Engineer: The target is a cupin domain-containing protein from Prochlorococcus: MQSTKQWDGNFLPHYPTSNAEITVLRITIPAGVNLPLHTHPVISAGVILQGTLQLTLQDGTTRLFNQGAALIETVNTVHTGKSLGPKDTVVLVFCAGSKHLPTTVQVKTQAL

The starting antibody Fv, numbered sequentially along each chain, is: VH: QVQLQESGPGLVKPSETLSLTCTVSGFPVSKYELHWVRQAPGKGLEWLGVIISAEFTQYNTPFTSRLTISVDTSKNQFSLKLSSVTAADTAVYYCARANVYGFSHWGQGTLVTVSS VL: EIVLTQSPDFQSVTPKEKVTITCRASQSVGSNLHWYQQKPDQSPKLLIKHASTLESGIPSRFSGSGSGTDFTLTINSLEAEDAATYYCQQDYLSPPTFGQGTKLEIK

Backbone model:
């Protein structure tokens, strides 16, 4: 996969210019679990190693990513993810960020 | 404007198949989570199942052998078929769209009575 | 599956009083708990989403609180039109489930 666009169709922001920090994550989401609403302050891309991941924007529009699919995550856009089952969802994620930024920020209060 | 509306027969004989259609306007069925929920007279709400992005279906465990949810994207509709019905399947049936949190939009509901 | 237990099942209340309805989950749902109002012969209406966020168009006398396993719906200064059945619902873990309902009647 090669793209300048995030899975929601919007363009990626610029790469960080200083204090670069790469994070590589292997994330397991148990089958049927709905993750909290969140944002990513860093650029990230992932591959679905197992299961099916559903990603949903704040307006309720949703996309599915099956095993073997690659995706480019949204940056600073509110969304959620759900592991659909029957298998747990396993995602390998590469994050290109900065030392002082977390890879994920949960959204506590949101007007929907 | 987002709207959902259930349609189908109000009376179904035991052992036959209950068939309902939800007609949707204001959004494409292929881009959302679309659910069926029912309520037996005087009882609480019971989740039946979902179709997600016109592709993925999941059914509540008691219904896995009897329930089929499908979509017709050209008509912007999704449907429920529940086979081998009994009097216990008498209920008001709702279609609903999930948002990020909860079921934000509901049809008006349609009563289906299972009776000889 | 996650079982939601509401309390009370039924309450008869006087207008302008404060009403509190509770919902307890059999395991943590984080803040993925929502509240609905259903009036007789009507479809459910979403009131509160994500434990505490008021749905658009819902009067400010309704509020929600809690996280994890214990949640509360509060109606400050009850009005006659609030006579209805109230349901909590979780969507943290599939299948989504509803509480058994709390019926409010107005004296």
């Amino acid at each position: 996969m090669q793209s300048t666009k995030q899975w929601d169709g919007n363009f990626l922001p610029h790469y960080p210019t200083s204090n670069a920090e790469i994070t590589v994550l292997r994330i397991t989401i148990p089958a049927g679990v709905n993750l909290p609403l969140h944002t990513h302050p860093v650029i990230s891309a992932g591959v679905i190693l197992q299961g099916t991941l559903q990603l949903t924007l704040q307006d309720g529009t949703t996309r599915l990513f099956n095993q073997g699919a690659a995706l480019i995550e949204t940056v600073n856009t509110v969304h959620t993810g759900k592991s659909l089952g029957p298998k747990d969802t396993v995602v390998l994620v590469f994050c290109a960020g900065s030392k002082h930024l977390p890879t994920t920020v949960q959204v506590k209060t949101q007007a929907l | 404007q987002v709207q959902l509306q259930e349609s189908g027969p109000g009376l179904v004989k035991p052992s036959e198949t209950l068939s309902l259609t939800c007609t949707v306007s204001g959004f494409p069925v292929s881009k959302y989570e679309l659910h069926w929920v029912r309520q037996a007279p005087g009882k609480g709400l019971e989740w039946l199942g979902v179709i997600i992005s016109a592709e993925f279906t999941q059914y509540n465990t008691p219904f896995t052998s009897r329930l089929t949810i499908s979509v017709d994207t050209s008509k912007n509709q999704f449907s429920l078929k529940l086979s081998s019905v009994t009097a216990a399947d008498t209920a008001v049936y709702y279609c609903a769209r999930a948002n990020v949190y909860g079921f934000s939009h509901w049809g008006q509901g349609t009563l289906v009575t299972v009776s000889s | 599956e996650i079982v939601l237990t509401q309390s009370p099942d039924f309450q008869s209340v006087t207008p302008k009083e404060k009403v509190t309805i509770t919902c307890r989950a059999s395991q943590s749902v984080g803040s993925n708990l929502h509240w609905y109002q259903q009036k007789p012969d009507q479809s459910p209406k979403l009131l509160i989403k994500h434990a505490s966020t008021l749905e658009s168009g819902i009067p400010s006398r309704f509020s929600g609180s809690g996280s994890g396993t214990d949640f509360t719906l509060t109606i400050n200064s009850l009005e006659a039109e609030d006579a209805a059945t109230y349901y909590c619902q979780q969507d943290y873990l599939s299948p989504p489930t509803f509480g058994q309902g709390t019926k409010l009647e107005i004296k």

Analyst: Every structure and binding outcome here is a computed prediction, not an assay result.

Engineer: The first step is VH Tyr101→Trp. The tyrosine hydrogen-bonds to the backbone of target Leu37 and rests against target Leu37 and Leu112. True or false: the variant and the starting design bind about equally?

Analyst: False; it is predicted to bind worse, so the starting design remains the incumbent. Tryptophan touches target Leu37 and Thr109, but the backbone hydrogen bond is gone, which probably accounts for the loss.

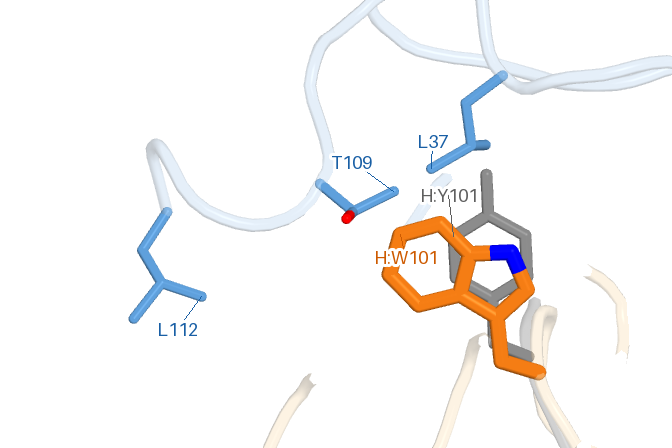
VH Tyr101→Trp, with the old side chain gray, the new one orange, and target Leu37, Thr109 and Leu112 blue. Each close-up shows one of several predicted models, with close polar atoms joined by dashes; the discussion ignores those that don't recur across predictions.

Engineer: VH Glu33 hydrogen-bonds to target Gln54 and forms a salt bridge with target Lys82. VL Tyr92 touches target Val33, and the backbones of VL Tyr92 and Ser94 pair with those of target Asn34 and Gly32. Which direction does binding move with VH Glu33→Asp + VL Tyr92→His + VL Ser94→Leu?

Analyst: Sharply downward in the prediction. The variant cannot be placed reliably on the target, so its contacts are unknown. The shorter aspartate may miss glutamate's partners, but no single edit can be blamed.

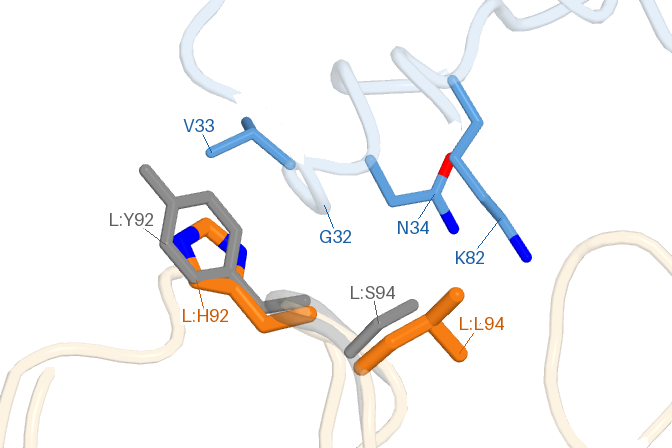
VL Tyr92→His + VL Ser94→Leu, overlaid on the incumbent's pose beside target Gly32, Val33, Asn34 and Lys82.

Engineer: Take VH Phe56→Asn + VH Tyr101→Arg + VL Tyr92→Asn. The phenylalanine lies against target Leu84, and the tyrosines meet target Leu37 and Val33, respectively. Is this variant a stronger binder?

Analyst: No, it is predicted to bind about as well, and the incumbent stays. VH Asn56 still touches target Leu84, while VL Asn92 keeps only its backbone bond. VH Arg101 leaves target Leu37, hydrogen-bonds to target Asn34 and the Leu35 backbone, and touches target Thr80. VH Gln58 also gains a bond to the target Leu84 backbone. Gains and losses may cancel.

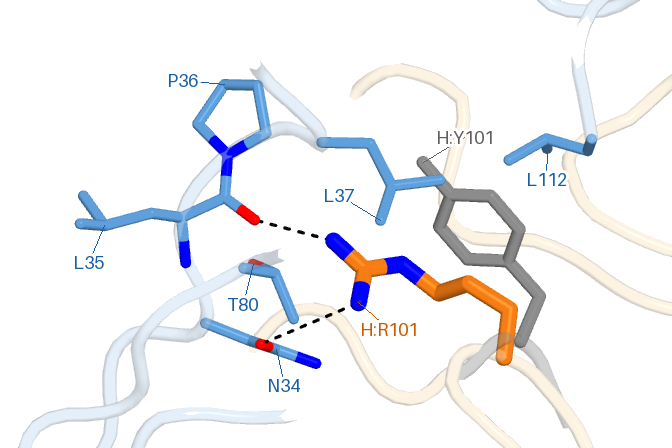
VH Tyr101→Arg with target Asn34, Leu35, Leu37 and Thr80.

Engineer: VH Glu55 leans on target Leu64 and hydrogen-bonds to target Asn66. Does VH Glu55→Gln bind less or more avidly than the incumbent?

Analyst: About equally avidly, as modelled, so it is not kept. Glutamine holds on to target Leu64 without the bond to Asn66, suggesting that neither that bond nor the charge is essential.

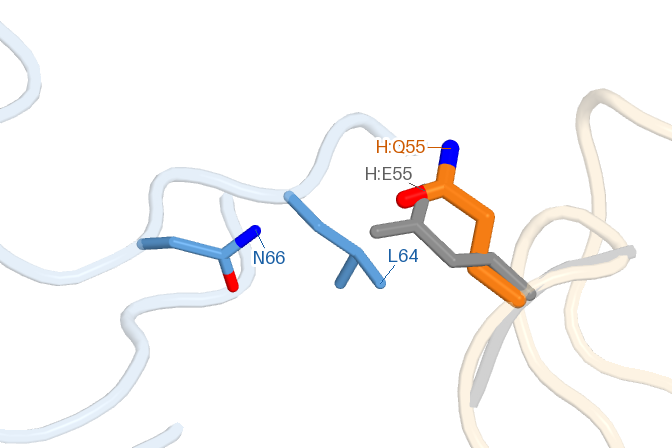
VH Glu55→Gln beside target Leu64 and Asn66.

Engineer: Next is VH Pro28→Ser + VH Val100→Phe + VH Tyr101→Phe. The proline has no lasting contact, the valine touches target Leu37 and Gln58, and the tyrosine bonds to the target Leu37 backbone. True or false: this variant and the incumbent bind about equally?

Analyst: False; predicted binding is far worse. VH Ser28 makes no lasting contact either. VH Phe100 spreads over target Leu37, Thr56 through Gln58, Val78 through Thr80, and Leu112. VH Phe101 touches target Leu37 and Thr109 but lacks the bonding hydroxyl. Crowding and the lost bond could both contribute.

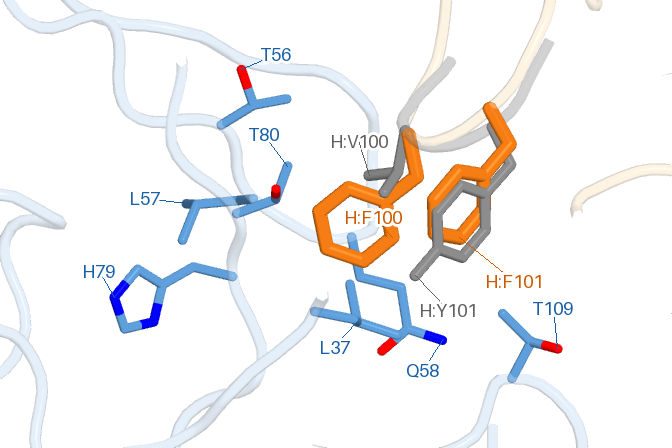
VH Val100→Phe + VH Tyr101→Phe with target Leu37, Thr56, Gln58, Thr80 and Thr109.

Engineer: Which direction does binding move with VH Val100→Phe alone, replacing the valine that meets target Leu37 and Gln58?

Analyst: Downward, by the prediction. The ring keeps both contacts and adds target Thr56, Leu57 and Val78 through Thr80. Touching more residues need not mean fitting better, and phenylalanine is probably too bulky here.

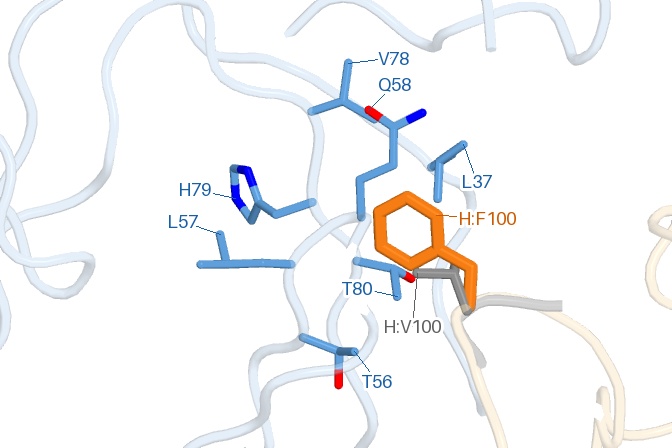
VH Val100→Phe among target Leu37, Thr56 through Gln58, and Val78 through Thr80.

Engineer: VH Glu55→Leu replaces the glutamate that meets target Leu64 and Asn66. Is this variant a stronger binder?

Analyst: No, it is predicted to be weaker. Leucine only grazes target Leu64 and cannot bond to Asn66, although VH Tyr101 gains a bond to target Gln58. Since glutamine loses the Asn66 bond harmlessly, poorer packing or lost polarity is the likelier cause.

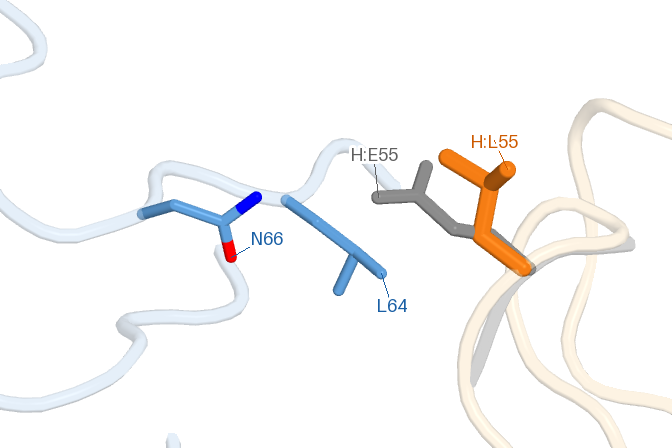
VH Glu55→Leu beside target Leu64 and Asn66.

Engineer: Consider VH Ala98→Gly + VH Val100→Phe + VH Tyr101→Phe. The alanine has no consistent contact, while the other two sit against target Leu37. Does the variant bind less or more avidly than the incumbent?

Analyst: Less avidly, as computed. VH Gly98 gains no contact, VH Phe100 again spreads widely, and VH Phe101 again lacks the backbone bond, so the same liabilities probably apply. The contacts do not explain why the drop is smaller than when this pair comes with VH Pro28→Ser.

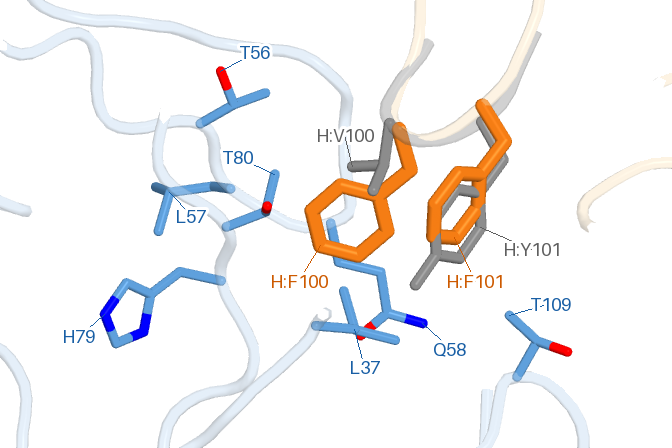
VH Val100→Phe + VH Tyr101→Phe near target Leu37, Leu57, His79, Thr80 and Thr109.

Engineer: VH Ile52 nestles against target Gln54 and Leu84. True or false: VH Ile52→Asp and the incumbent bind about equally?

Analyst: False; it is predicted to bind far worse, and no dependable bound arrangement emerges. A charge beside target Leu84 would plausibly sacrifice hydrophobic packing and be costly to strip of water.

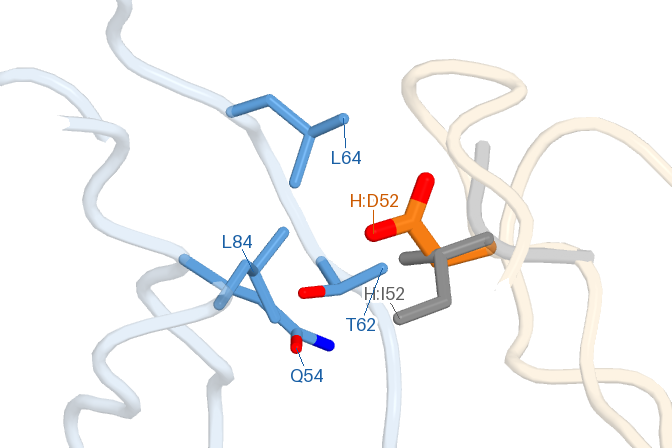
VH Ile52→Asp, overlaid on the incumbent's pose with target Gln54, Thr62, Leu64 and Leu84.

Engineer: Which direction does binding move with VH Glu33→Gln, which neutralizes the partner of target Gln54 and Lys82?

Analyst: Predicted binding moves downward. Glutamine instead hydrogen-bonds to target Thr56 and touches target Thr62. These apparently cannot make up for the original hydrogen bond and salt bridge.

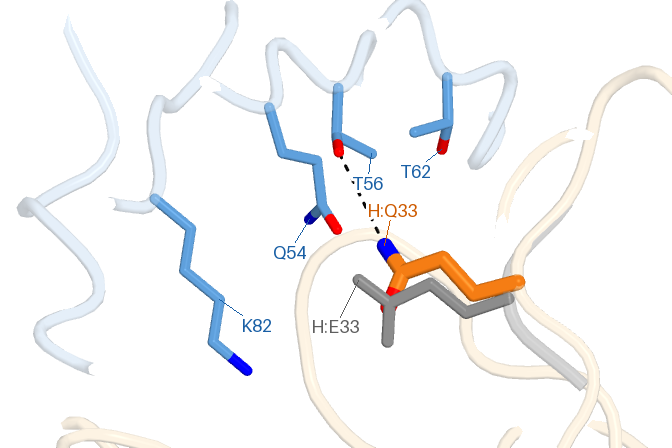
VH Glu33→Gln with target Gln54, Thr56, Thr62 and Lys82.

Engineer: VL Ser94 pairs backbone to backbone with target Gly32. Is VL Ser94→Thr a stronger binder?

Analyst: No, it is modelled as weaker. Threonine merely brushes target Gly32 and Lys82, and the backbone bond disappears. Its extra methyl may hold the two backbones apart.

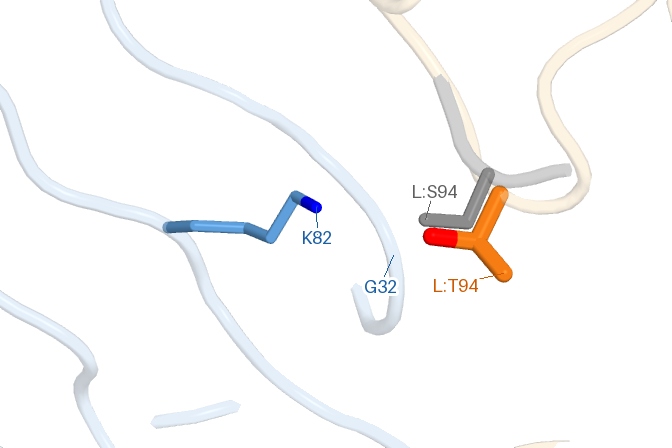
VL Ser94→Thr beside target Gly32 and Lys82.

Engineer: VL Tyr92 covers target Val33 and shares a backbone bond with target Asn34. Does VL Tyr92→Met bind less or more avidly than the incumbent?

Analyst: About equally avidly in the prediction, so the starting design is still the incumbent. Methionine loses target Val33 but keeps the bond, as asparagine does. The backbone seems to matter more than the ring.

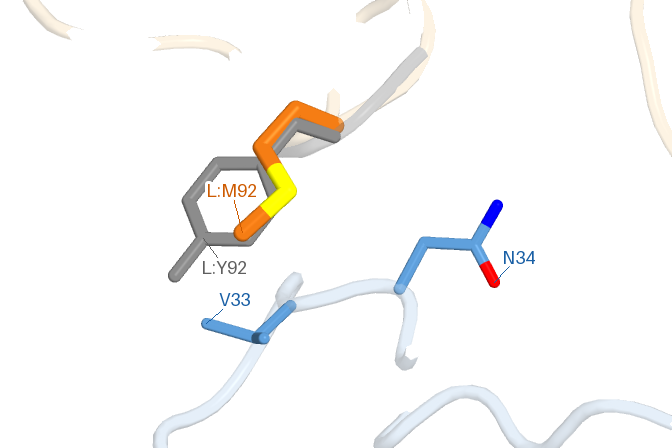
VL Tyr92→Met beside target Val33 and Asn34.

Engineer: VL Thr53 only skims target Thr109, Gln110 and Leu112. True or false: VL Thr53→Trp and the incumbent bind about equally?

Analyst: False; it is predicted to bind better and becomes the incumbent. Tryptophan lies against target Leu37, Val107, Thr109 and Gln110. The VL Leu54 backbone gains a bond to target Gln110, while VH Tyr101 loses touch with target Leu112. The large ring probably fills space that threonine leaves empty.

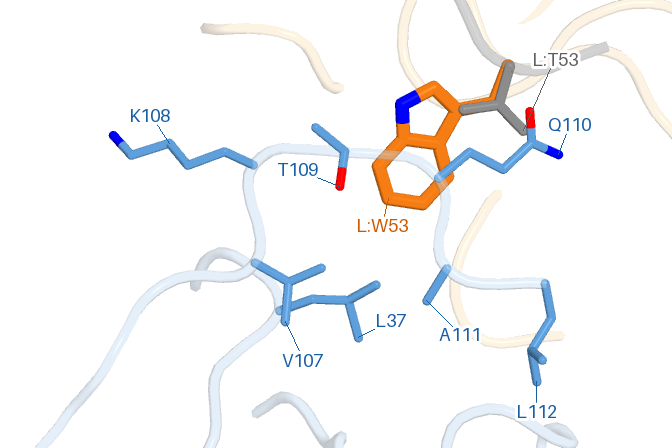
VL Thr53→Trp with target Leu37 and Val107 through Leu112.

Engineer: In this incumbent, VH Tyr32 touches target Gly60 and Thr61, VH Phe56 touches target Leu64 and Leu84, and VH Val100 touches target Leu37, Gln58 and Thr80. Which direction does binding move with VH Tyr32→His + VH Phe56→Tyr + VH Val100→Pro?

Analyst: Upward, as computed, and all three edits carry forward. Histidine keeps the old contacts, tyrosine keeps target Leu84 but not Leu64, and proline adds target Thr56 and Leu57. Elsewhere, VH Arg97 bonds to the target Asp59 backbone and VH Tyr101 reaches target Pro36. Compact proline may steady the loop in a snug fit, but its share of the gain is not isolated.

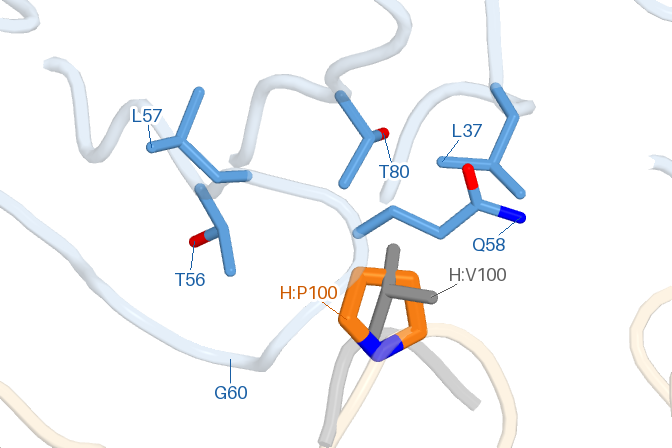
VH Val100→Pro among target Leu37, Thr56, Leu57, Gln58, Gly60 and Thr80.

Engineer: VL Asp91 hydrogen-bonds through its backbone to target Asn34. Is VL Asp91→Leu a stronger binder than the incumbent?

Analyst: Yes, it is predicted to be stronger, and the edit is kept. The backbone bond persists and VH Tyr101 loses target Pro36, so the contacts do not explain the gain. Removing a partly buried charge is one possibility.

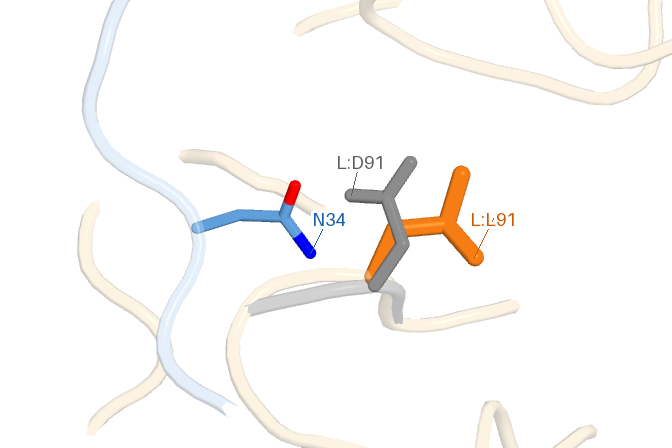
VL Asp91→Leu beside target Asn34.

Engineer: Which design is best overall?

Analyst: The one carrying VH Tyr32→His + VH Phe56→Tyr + VH Val100→Pro + VL Thr53→Trp + VL Asp91→Leu. It is predicted to bind far better than the start, with a confidently modelled interface. Its sequence is: VH: QVQLQESGPGLVKPSETLSLTCTVSGFPVSKHELHWVRQAPGKGLEWLGVIISAEYTQYNTPFTSRLTISVDTSKNQFSLKLSSVTAADTAVYYCARANPYGFSHWGQGTLVTVSS VL: EIVLTQSPDFQSVTPKEKVTITCRASQSVGSNLHWYQQKPDQSPKLLIKHASWLESGIPSRFSGSGSGTDFTLTINSLEAEDAATYYCQQLYLSPPTFGQGTKLEIK

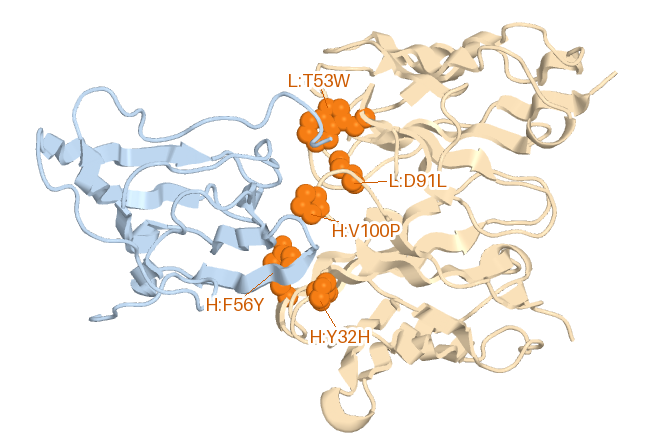
The whole final complex, with the target pale blue, the binder pale orange, and side chains that differ from the start as orange spheres.

Engineer: What does this target want from a binder?

Analyst: The predictions favor preserving hydrogen bonds to its backbone: VH Lys31 and Ser53 to target Thr62, VH Tyr101 to target Leu37, and VL Tyr92 and a small VL Ser94 to target Asn34 and Gly32. They favor glutamate at VH 33 near target Gln54 and Lys82, although the final model shows only the Gln54 bond, and hydrophobic isoleucine at VH 52 against target Leu84. A large aromatic suits VL 53, facing the target's C-terminal loop, and leucine is preferred to aspartate at VL 91. VH 100 does best compact, as valine or proline, while VH 55 accepts glutamate or glutamine and the side chain at VL 92 can vary.

The predictions argue against phenylalanine at VH 100, aspartate at VH 52, glutamine at VH 33, leucine at VH 55, threonine at VL 94, and giving up the VH Tyr101 hydrogen bond without a replacement.